# Fitting a minibinder to a bacterial GIY-YIG protein

How does a small protein hold on to a surface that is partly greasy and partly charged? This site, on a bacterial GIY-YIG domain-containing protein, mixes hydrophobic strand residues with acids, bases and amides. A binder has to cover the nonpolar patches without stranding the polar groups beside them.

The target sequence: MFYTCILETADNSYYIGSTVNLKDRLKRHQNGQIRYTKSRLPVILVYKEPYNTRAEAVRREKQLKSWKDRAMLESLINTFDGPIV

The starting minibinder, 76 residues long: QEQEEELSYEELKKKLEELIKKTPKKTVRKTALEMLKEGGFSKKQLRRLIRMFKRNNAYYAANGGKGAAEAEEEEQ

Predicted starting complex, target first:
Amino acid sequence: MFYTCILETADNSYYIGSTVNLKDRLKRHQNGQIRYTKSRLPVILVYKEPYNTRAEAVRREKQLKSWKDRAMLESLINTFDGPIV
Amino acid sequence: QEQEEELSYEELKKKLEELIKKTPKKTVRKTALEMLKEGGFSKKQLRRLIRMFKRNNAYYAANGGKGAAEAEEEEQ
């Protein structure tokens, strides 16, 4: 199972990525092993989408990055895990 | 106002855990609790996480409920 994910950084920016192992990826971020987020730690997972192939997850990652629109990303994040109750 | 700079490491960790448990999104809550259990955060990072979860929890509570109510519109 592959994932497209959105992480929120401590300075309220979003990091969009894809991975086969979300838990391992989050640990790598928190350990400072990812250049982009190293100066913006800690990070939290705010969105994930599962895919059967890496190519699909990467394609979705590129699509989300192409939006260049924080409001659209936040709308997507707000639907994650169903409506707030 | 809270004096989070004066809290001990364990007090910060407990406060953060309580905020995470109030997070309405189950997957976000579960993943965040696992992350906190694994540890490795400094006191500064714990204070940042607390601020992030406070902001997010307030946002979700205000916008989620409000959006649903406006969708109804008809009060009769």
């Amino acid at each position: 199972m592959f994932y497209t994910c959105i992480l929120e950084t401590a300075d309220n920016s979003y990091y969009i990525g894809s991975t086969v192992n979300l838990k391992d990826r989050l640990k790598r971020h928190q350990n400072g092993q990812i250049r982009y987020t190293k100066s913006r730690l800690p990070v939290i997972l705010v969105y994930k989408e599962p895919y059967n192939t890496r190519a699909e997850a990467v394609r979705r990652e590129k699509q989300l990055k192409s939006w260049k629109d924080r409001a659209m990303l936040e709308s997507l994040i707000n639907t994650f895990d169903g409506p707030i109750v | 106002q809270e004096q989070e700079e004066e809290l001990s490491y364990e007090e910060l960790k407990k406060k953060l855990e309580e905020l995470i448990k109030k997070t309405p999104k189950k997957t976000v809550r579960k993943t965040a609790l696992e992350m906190l259990k694994e540890g490795g955060f400094s006191k500064k990072q714990l204070r940042r996480l607390i601020r992030m979860f406070k902001r997010n929890n307030a946002y979700y509570a205000a916008n989620g409920g409000k959006g649903a109510a406006e969708a109804e519109e008809e009060e009769q």

Every structure and outcome here is computed, reflecting a model's picture of the interface rather than a laboratory measurement. A script chooses the mutations, always in the binder, and each variant is compared with the baseline, the best design so far.

1. Leu49Phe/Phe53Trp enlarges two residues on the binder's third helix, which rest on target Pro42 and Ile44, respectively. The result is a large predicted loss. No reliable binding arrangement emerges, possibly because the bigger rings cannot fit against this nonpolar patch.

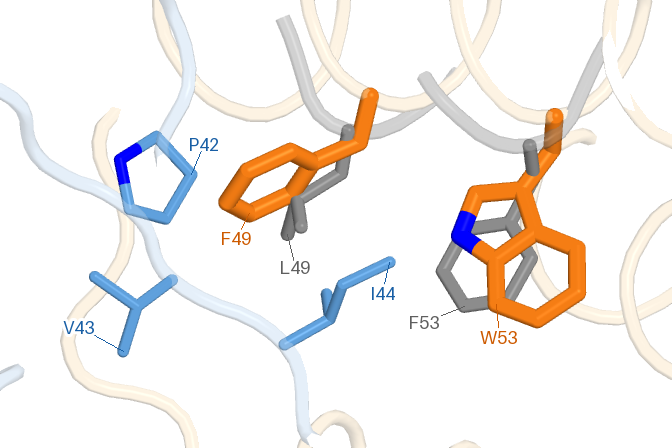
Leu49Phe/Phe53Trp overlaid on the baseline pose near target Pro42 and Ile44, with old side chains gray, new ones orange and target residues blue. Here and below, any dashes link polar atoms that lie close in one sampled model; the description keeps to bonds found in a majority of the models.

2. Lys25Arg alters a loop residue that hydrogen-bonds to the backbone of target Ile77, Asn78 and Phe80. Predicted binding is essentially unchanged, so the baseline stays. The binder shifts, and arginine bonds to Asn78 and the Ile77 backbone while packing against both. One set of polar contacts seems to substitute for another.

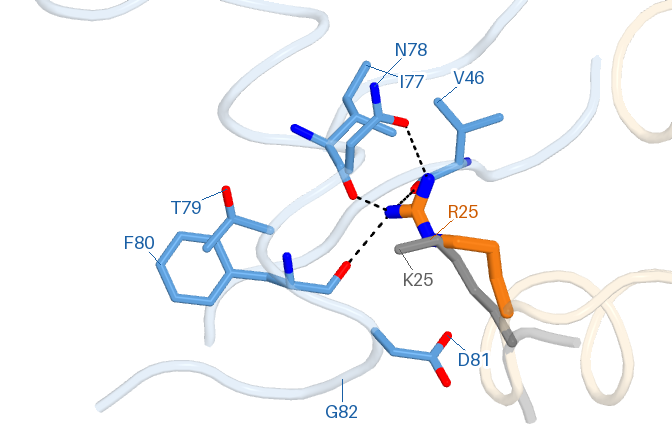
Lys25Arg beside target Ile77, Asn78 and Phe80.

3. Met52Gln/Phe53Ala/Tyr60Phe changes three positions on helix 3. Met52 covers target Glu8, Thr9, Ala10 and Ile44, Phe53 also meets Ile44, and Tyr60 only grazes Ile77 and Asn78. This variant is expected to be a much weaker binder. The model cannot place it with confidence, plausibly because a polar glutamine and a tiny alanine strip the hydrophobic cover from Ile44.

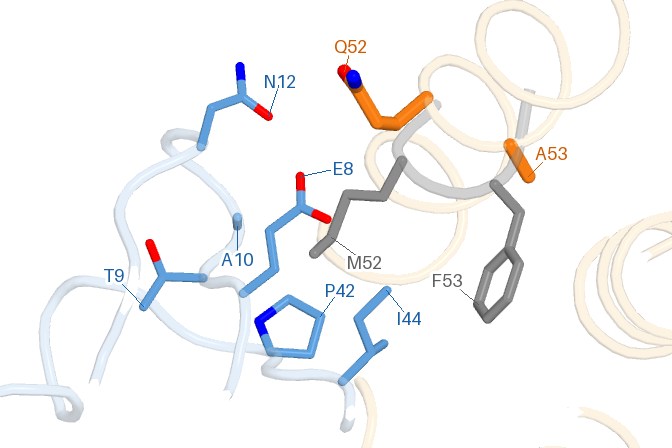
Met52Gln and Phe53Ala overlaid on the baseline pose near target Glu8, Ala10 and Ile44.

4. In Val28Arg/Met35Val/Tyr59Phe, the outgoing valine packs against target Val46 and Phe80, the methionine brushes Gln30, Val43 and Ile44, and the tyrosine hydrogen-bonds to Asn78. Predicted binding is sharply reduced, and the complex has no dependable geometry. A long, charged arginine in a hydrophobic contact is a likely culprit, though the three mutations cannot be separated.

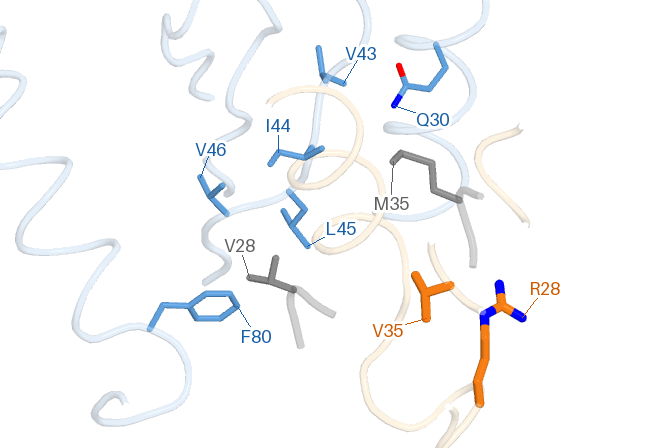
Val28Arg and Met35Val overlaid on the baseline pose near target Ile44, Val46 and Phe80.

5. Tyr59Met, on its own, replaces the helix 3 tyrosine that hydrogen-bonds to target Asn78. It is a predicted gain and becomes the baseline. Methionine packs against target Glu74 and Asn78, and binder Asn63 now reaches Asn78 too. A flexible chain probably fits this target helix better than a rigid ring, enough to offset the lost hydrogen bond.

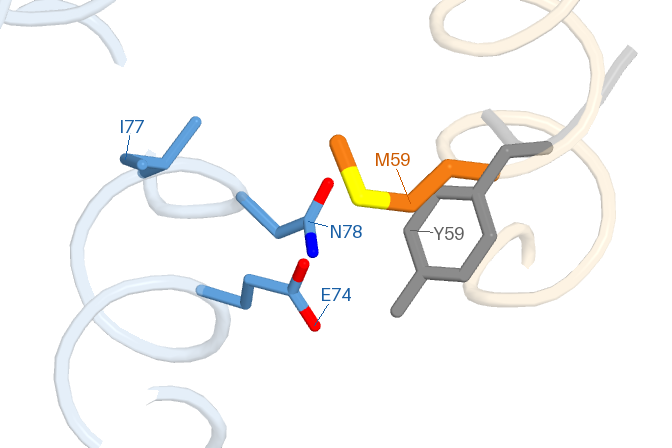
Tyr59Met with target Glu74, Ile77 and Asn78.

6. Lys54Arg/Asn56Ala pairs a position that has no lasting target contact with one that hydrogen-bonds to target Glu8. The variant is far inferior by the score. Arg54 stays clear of the target, Ala56 hardly reaches Ile44, and the binder moves. Removing a polar partner from Glu8 is the likelier cause.

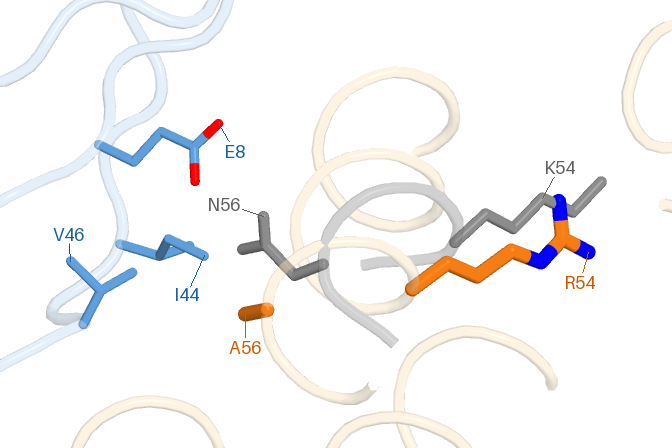
Asn56Ala and Lys54Arg with target Glu8, Ile44 and Val46.

7. Glu38Phe/Gln45Tyr puts aromatic rings where the binder skims target Lys27 and packs on Pro42, respectively. The pair is expected to hurt badly. Without a credible docked structure the cause is uncertain, although crowding near Pro42 is one possibility.

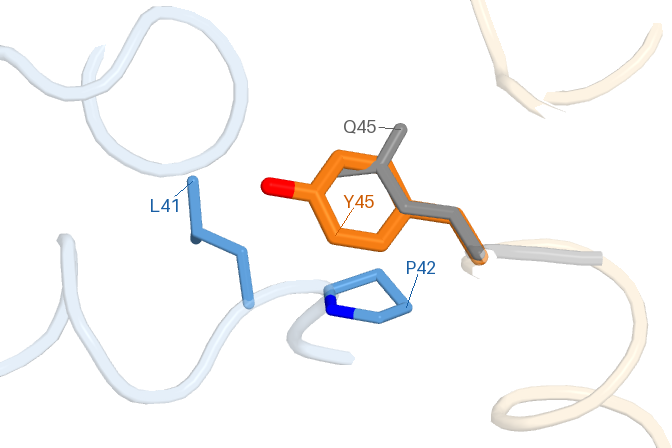
Gln45Tyr overlaid on the baseline pose near target Leu41 and Pro42.

8. Lys25Met/Thr31Ser/Asn56Arg touches three parts of the interface. Lys25 currently bonds to the backbone of target Ile77 and Thr79, Thr31 rests on Leu45, and Asn56 bonds to Glu8. Predicted binding is reduced. In a shifted pose, Met25 lies against target Phe80, while Ser31 and Arg56 barely reach Leu26 and Val46. Binder Met59 also leaves Glu74, so the problem may be the overall fit.

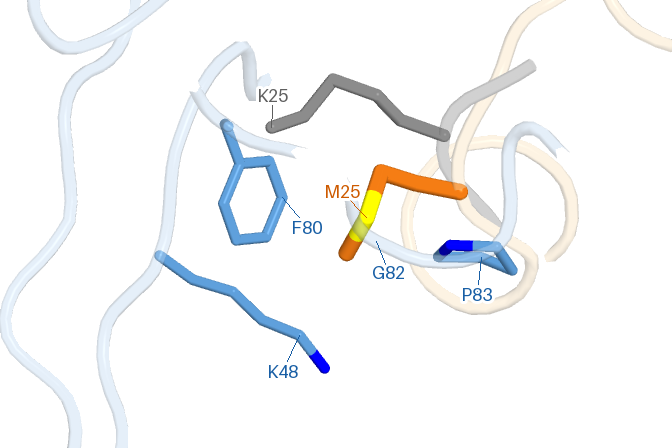
Lys25Met near target Lys48, Phe80 and Pro83, with the old binder overlaid on the new pose.

9. Asn56Arg/Gly65Trp changes the partner of target Glu8 and a loop glycine with no regular contact. The combination is expected to be a stronger binder, and both mutations carry forward. Arg56 forms a salt bridge with Glu8 and hydrogen-bonds to target Tyr14 and Asn78, while Trp65 packs on Thr79 and Phe80. Binder Arg55 also pairs with target Glu74. Arginine's reach and charge seem to suit this acidic region, but it made no such bonds in variant 8, and tryptophan may share the credit.

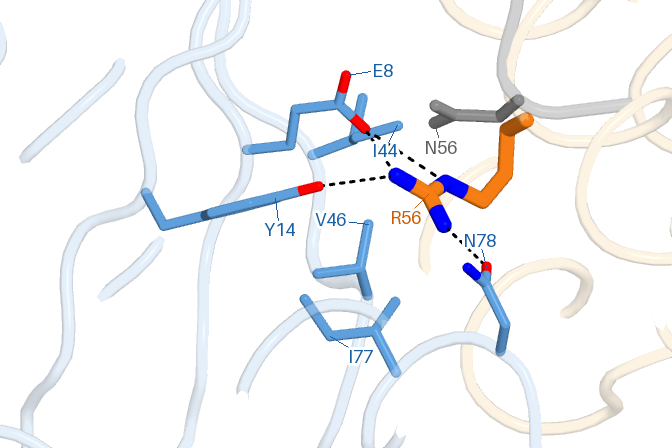
Asn56Arg among target Glu8, Tyr14 and Asn78.

10. Lys25Met/Gly40Ser alters two loops. Gly40 makes no persistent contact, whereas Lys25 now forms a salt bridge with target Asp81, packs on Phe80 and bonds to the backbone of Val46 and Ile77. This is a predicted loss. Met25 only brushes Ile77 and Phe80, Ser40 stays off the target, and the link from binder Arg55 to Glu74 disappears. Either methionine sits poorly here or serine disturbs its loop.

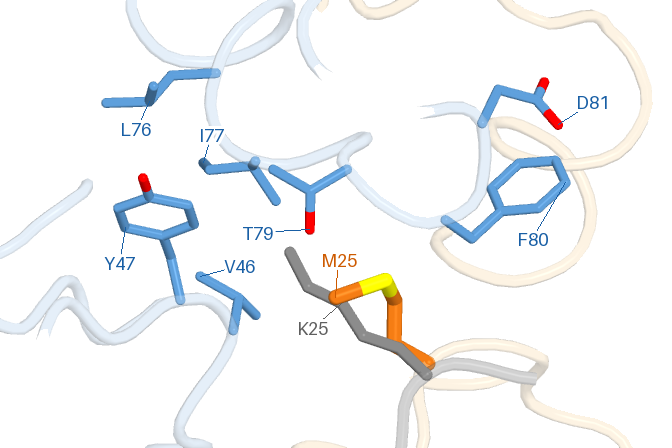
Lys25Met with target Val46, Ile77, Phe80 and Asp81.

11. Glu34Arg/Glu38Gln removes two acids from helix 2, the first without a stable contact and the second just touching target Lys27. Predicted binding falls steeply, and the model finds no convincing placement. The helix becomes more positive near target Lys23 and Lys27, so repulsion is a reasonable guess.

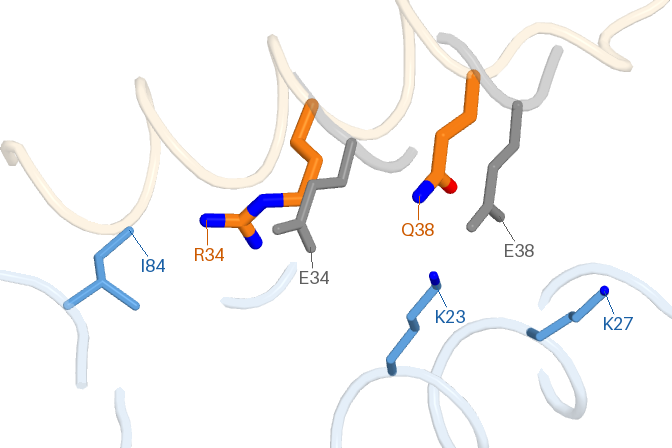
Glu38Gln and Glu34Arg near target Lys23 and Lys27.

12. Glu34Val/Met59Glu/Glu73Arg includes only one residue in steady contact, Met59, which packs on target Glu74. The variant is expected to bind much more weakly. None of the new residues holds the target, the pose moves, and binder Thr27 loses Leu45 and a hydrogen bond to Asp81. A glutamate at 59 probably repels target Glu74.

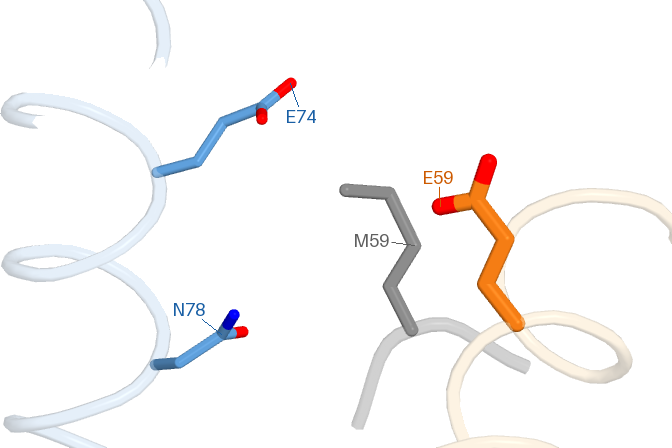
Met59Glu near target Glu74 and Asn78.

13. Thr31Leu/Tyr60Thr/Asn63Ser enlarges the residue on target Leu45 and shrinks two that pack on Asn78. By the score, it is greatly inferior. Leu31 reaches target Lys23 as well as Leu45, but Thr60 and Ser63 touch nothing consistently, and binder Thr27 again loses contacts with Leu45 and Asp81. Leucine may displace helix 2 while the shorter residues leave Asn78 uncovered.

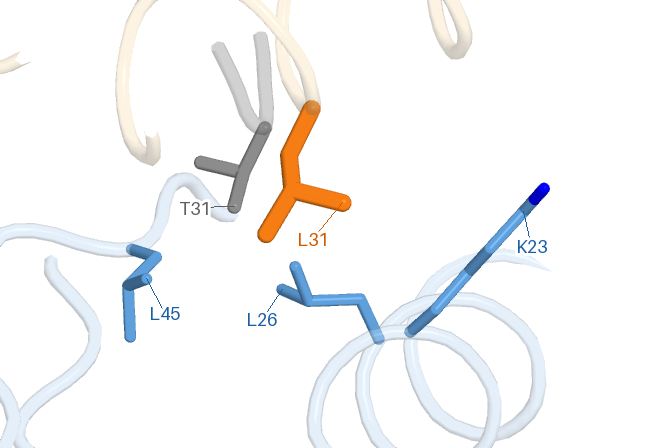
Thr31Leu with target Lys23, Leu26 and Leu45.

14. Thr31Phe/Gln45Trp brings large rings to positions that pack on target Leu45 and Pro42, respectively. A heavy predicted loss follows. Phe31 extends to target Val46 and Lys48, and Trp45 to Gln30, but the binder shifts and its Thr27 loses Leu45, Lys48 and a bond to Asp81. The rings appear to make their contacts at the expense of existing ones.

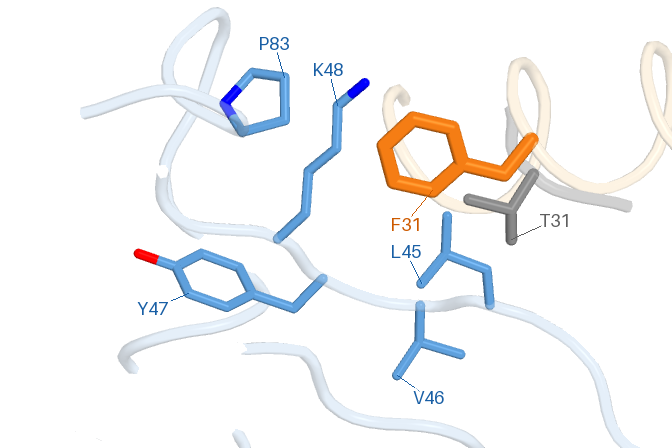
Thr31Phe near target Leu45, Val46 and Lys48, with the old binder overlaid on the new pose.

15. Glu34Phe/Met35Ile changes neighbors on helix 2, one with no firm contact and one that grazes target Gln30 and Val43. Predicted binding stays about level, and neither mutation is kept. Phe34 packs on target Lys23 and Lys27, and Ile35 on Leu26, but binder Tyr60 and Asn63 let go of Asn78. The gains and losses may simply cancel.

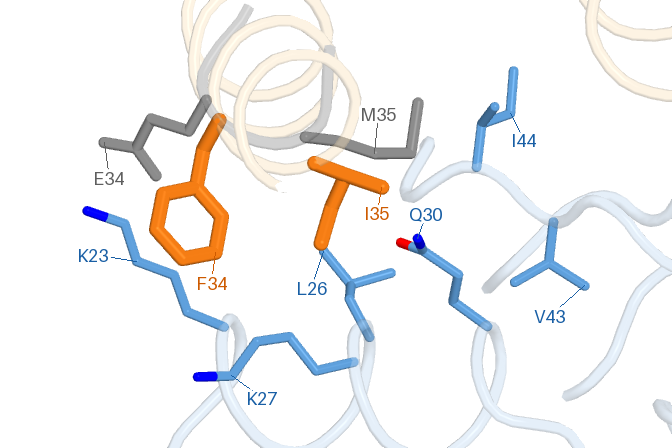
Met35Ile and Glu34Phe with target Lys23, Leu26 and Lys27.

16. Glu34Gln/Leu49Trp/Met52Ile leaves position 34 polar while reshaping two hydrophobic contacts. Leu49 sits on target Pro42, and Met52 spans Thr9, Ala10, Pro42 and Ile44. These mutations are expected to hurt severely. As in variants 1 and 3, no trustworthy pose forms, suggesting that this patch is particular about shape.

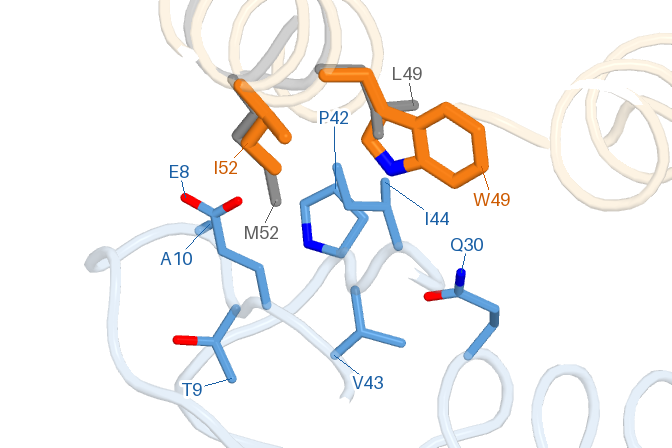
Met52Ile and Leu49Trp overlaid on the baseline pose near target Ala10, Pro42 and Ile44.

17. Lys14Arg/Lys25Met/Thr31Ser combines a helix 1 position off the interface with the lysine that pairs with target Asp81 and the threonine on Leu45. Predicted binding is improved, and all three enter the baseline. Met25 packs on target Asn78, Phe80 and Asp81, Ser31 keeps Leu45, and Arg14 makes no steady contact. Met25 appeared in two earlier predicted losses, once with Ser31, so its value probably depends on the surrounding residues. The contacts alone do not explain the gain.

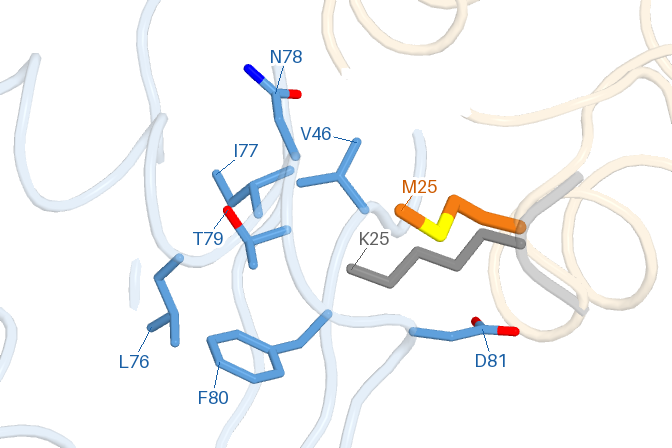
Lys25Met with target Asn78, Phe80 and Asp81.

18. Glu34Pro/Arg55Asn replaces two charged helix residues. In the new baseline Glu34 pairs with target Lys23, while Arg55 bridges Glu8 and Glu74 and packs on Asn12, despite lying near Arg70. The predicted loss is large. Pro34 has no lasting contact, Asn55 scarcely touches Asn12, and the binder slips, losing contacts at Phe80 and Asp81. Broken salt bridges and a proline-distorted helix could both contribute.

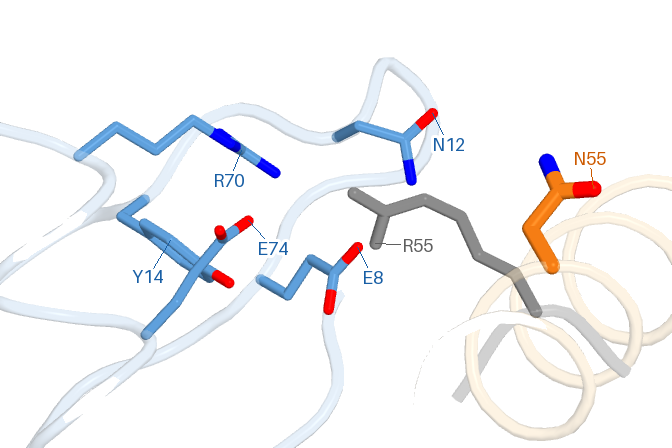
Arg55Asn among target Glu8, Asn12, Arg70 and Glu74.

19. Met25Arg/Gln45Ile swaps the methionine on target Asn78, Phe80 and Asp81, and the glutamine on Pro42. Predicted binding is effectively unchanged, so the baseline stands. Ile45 still packs on Pro42, while Arg25 pairs with Asp81 and bonds to the backbone of target Leu76, Ile77 and Phe80. Binder Lys26 and Thr27 lose their backbone bonds to Asp81, which may offset those additions.

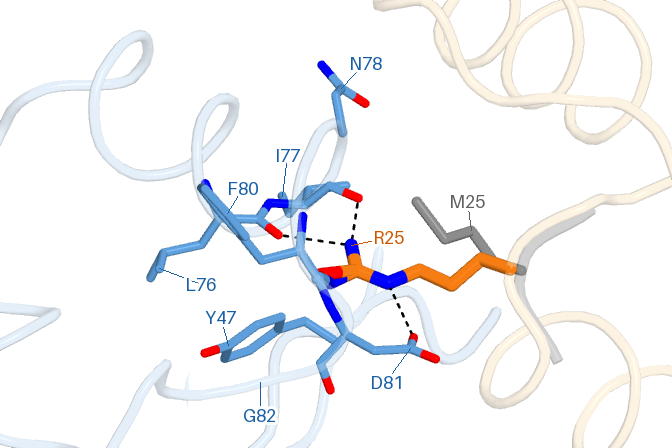
Met25Arg with target Leu76, Ile77, Phe80 and Asp81.

The best design overall is variant 17, which carries Lys14Arg/Lys25Met/Thr31Ser/Asn56Arg/Tyr59Met/Gly65Trp. It is far superior to the start by the score, and its interface is modelled with confidence.

Its sequence: QEQEEELSYEELKRKLEELIKKTPMKTVRKSALEMLKEGGFSKKQLRRLIRMFKRRNAMYAANGWKGAAEAEEEEQ

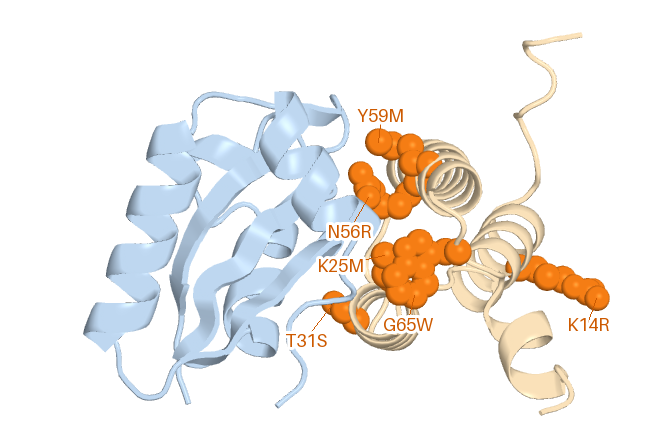
The final complex, with the target pale blue, the binder pale orange and side chains that differ from the start as orange spheres.

What does this target want? The predictions favor a closely fitted hydrophobic center, with binder Leu49, Met52 and Phe53 covering target Pro42 and Ile44. Beside it, compact residues at binder positions 27, 28 and 31 meet target Leu45 and Val46, and Thr27 hydrogen-bonds to Asp81.

Around that center, they favor complementary charge: binder Arg55 and Arg56 toward target Glu8, Arg55 also toward Glu74, and binder Glu34 and Glu38 toward Lys23. Flexible methionine at 59, the only gain traced to a single mutation, joins binder Tyr60, Asn63 and Trp65 around target Asn78. Binder position 25 accepts a long side chain, either basic or nonpolar depending on context.

The predictions argue against extra bulk at binder positions 31 and 49, aromatic rings at 45, charge at 28, acid at 59, arginine or proline at 34, and shortening 53, 55 or 56. Those warnings come from combined mutations, so each is a lead to test individually.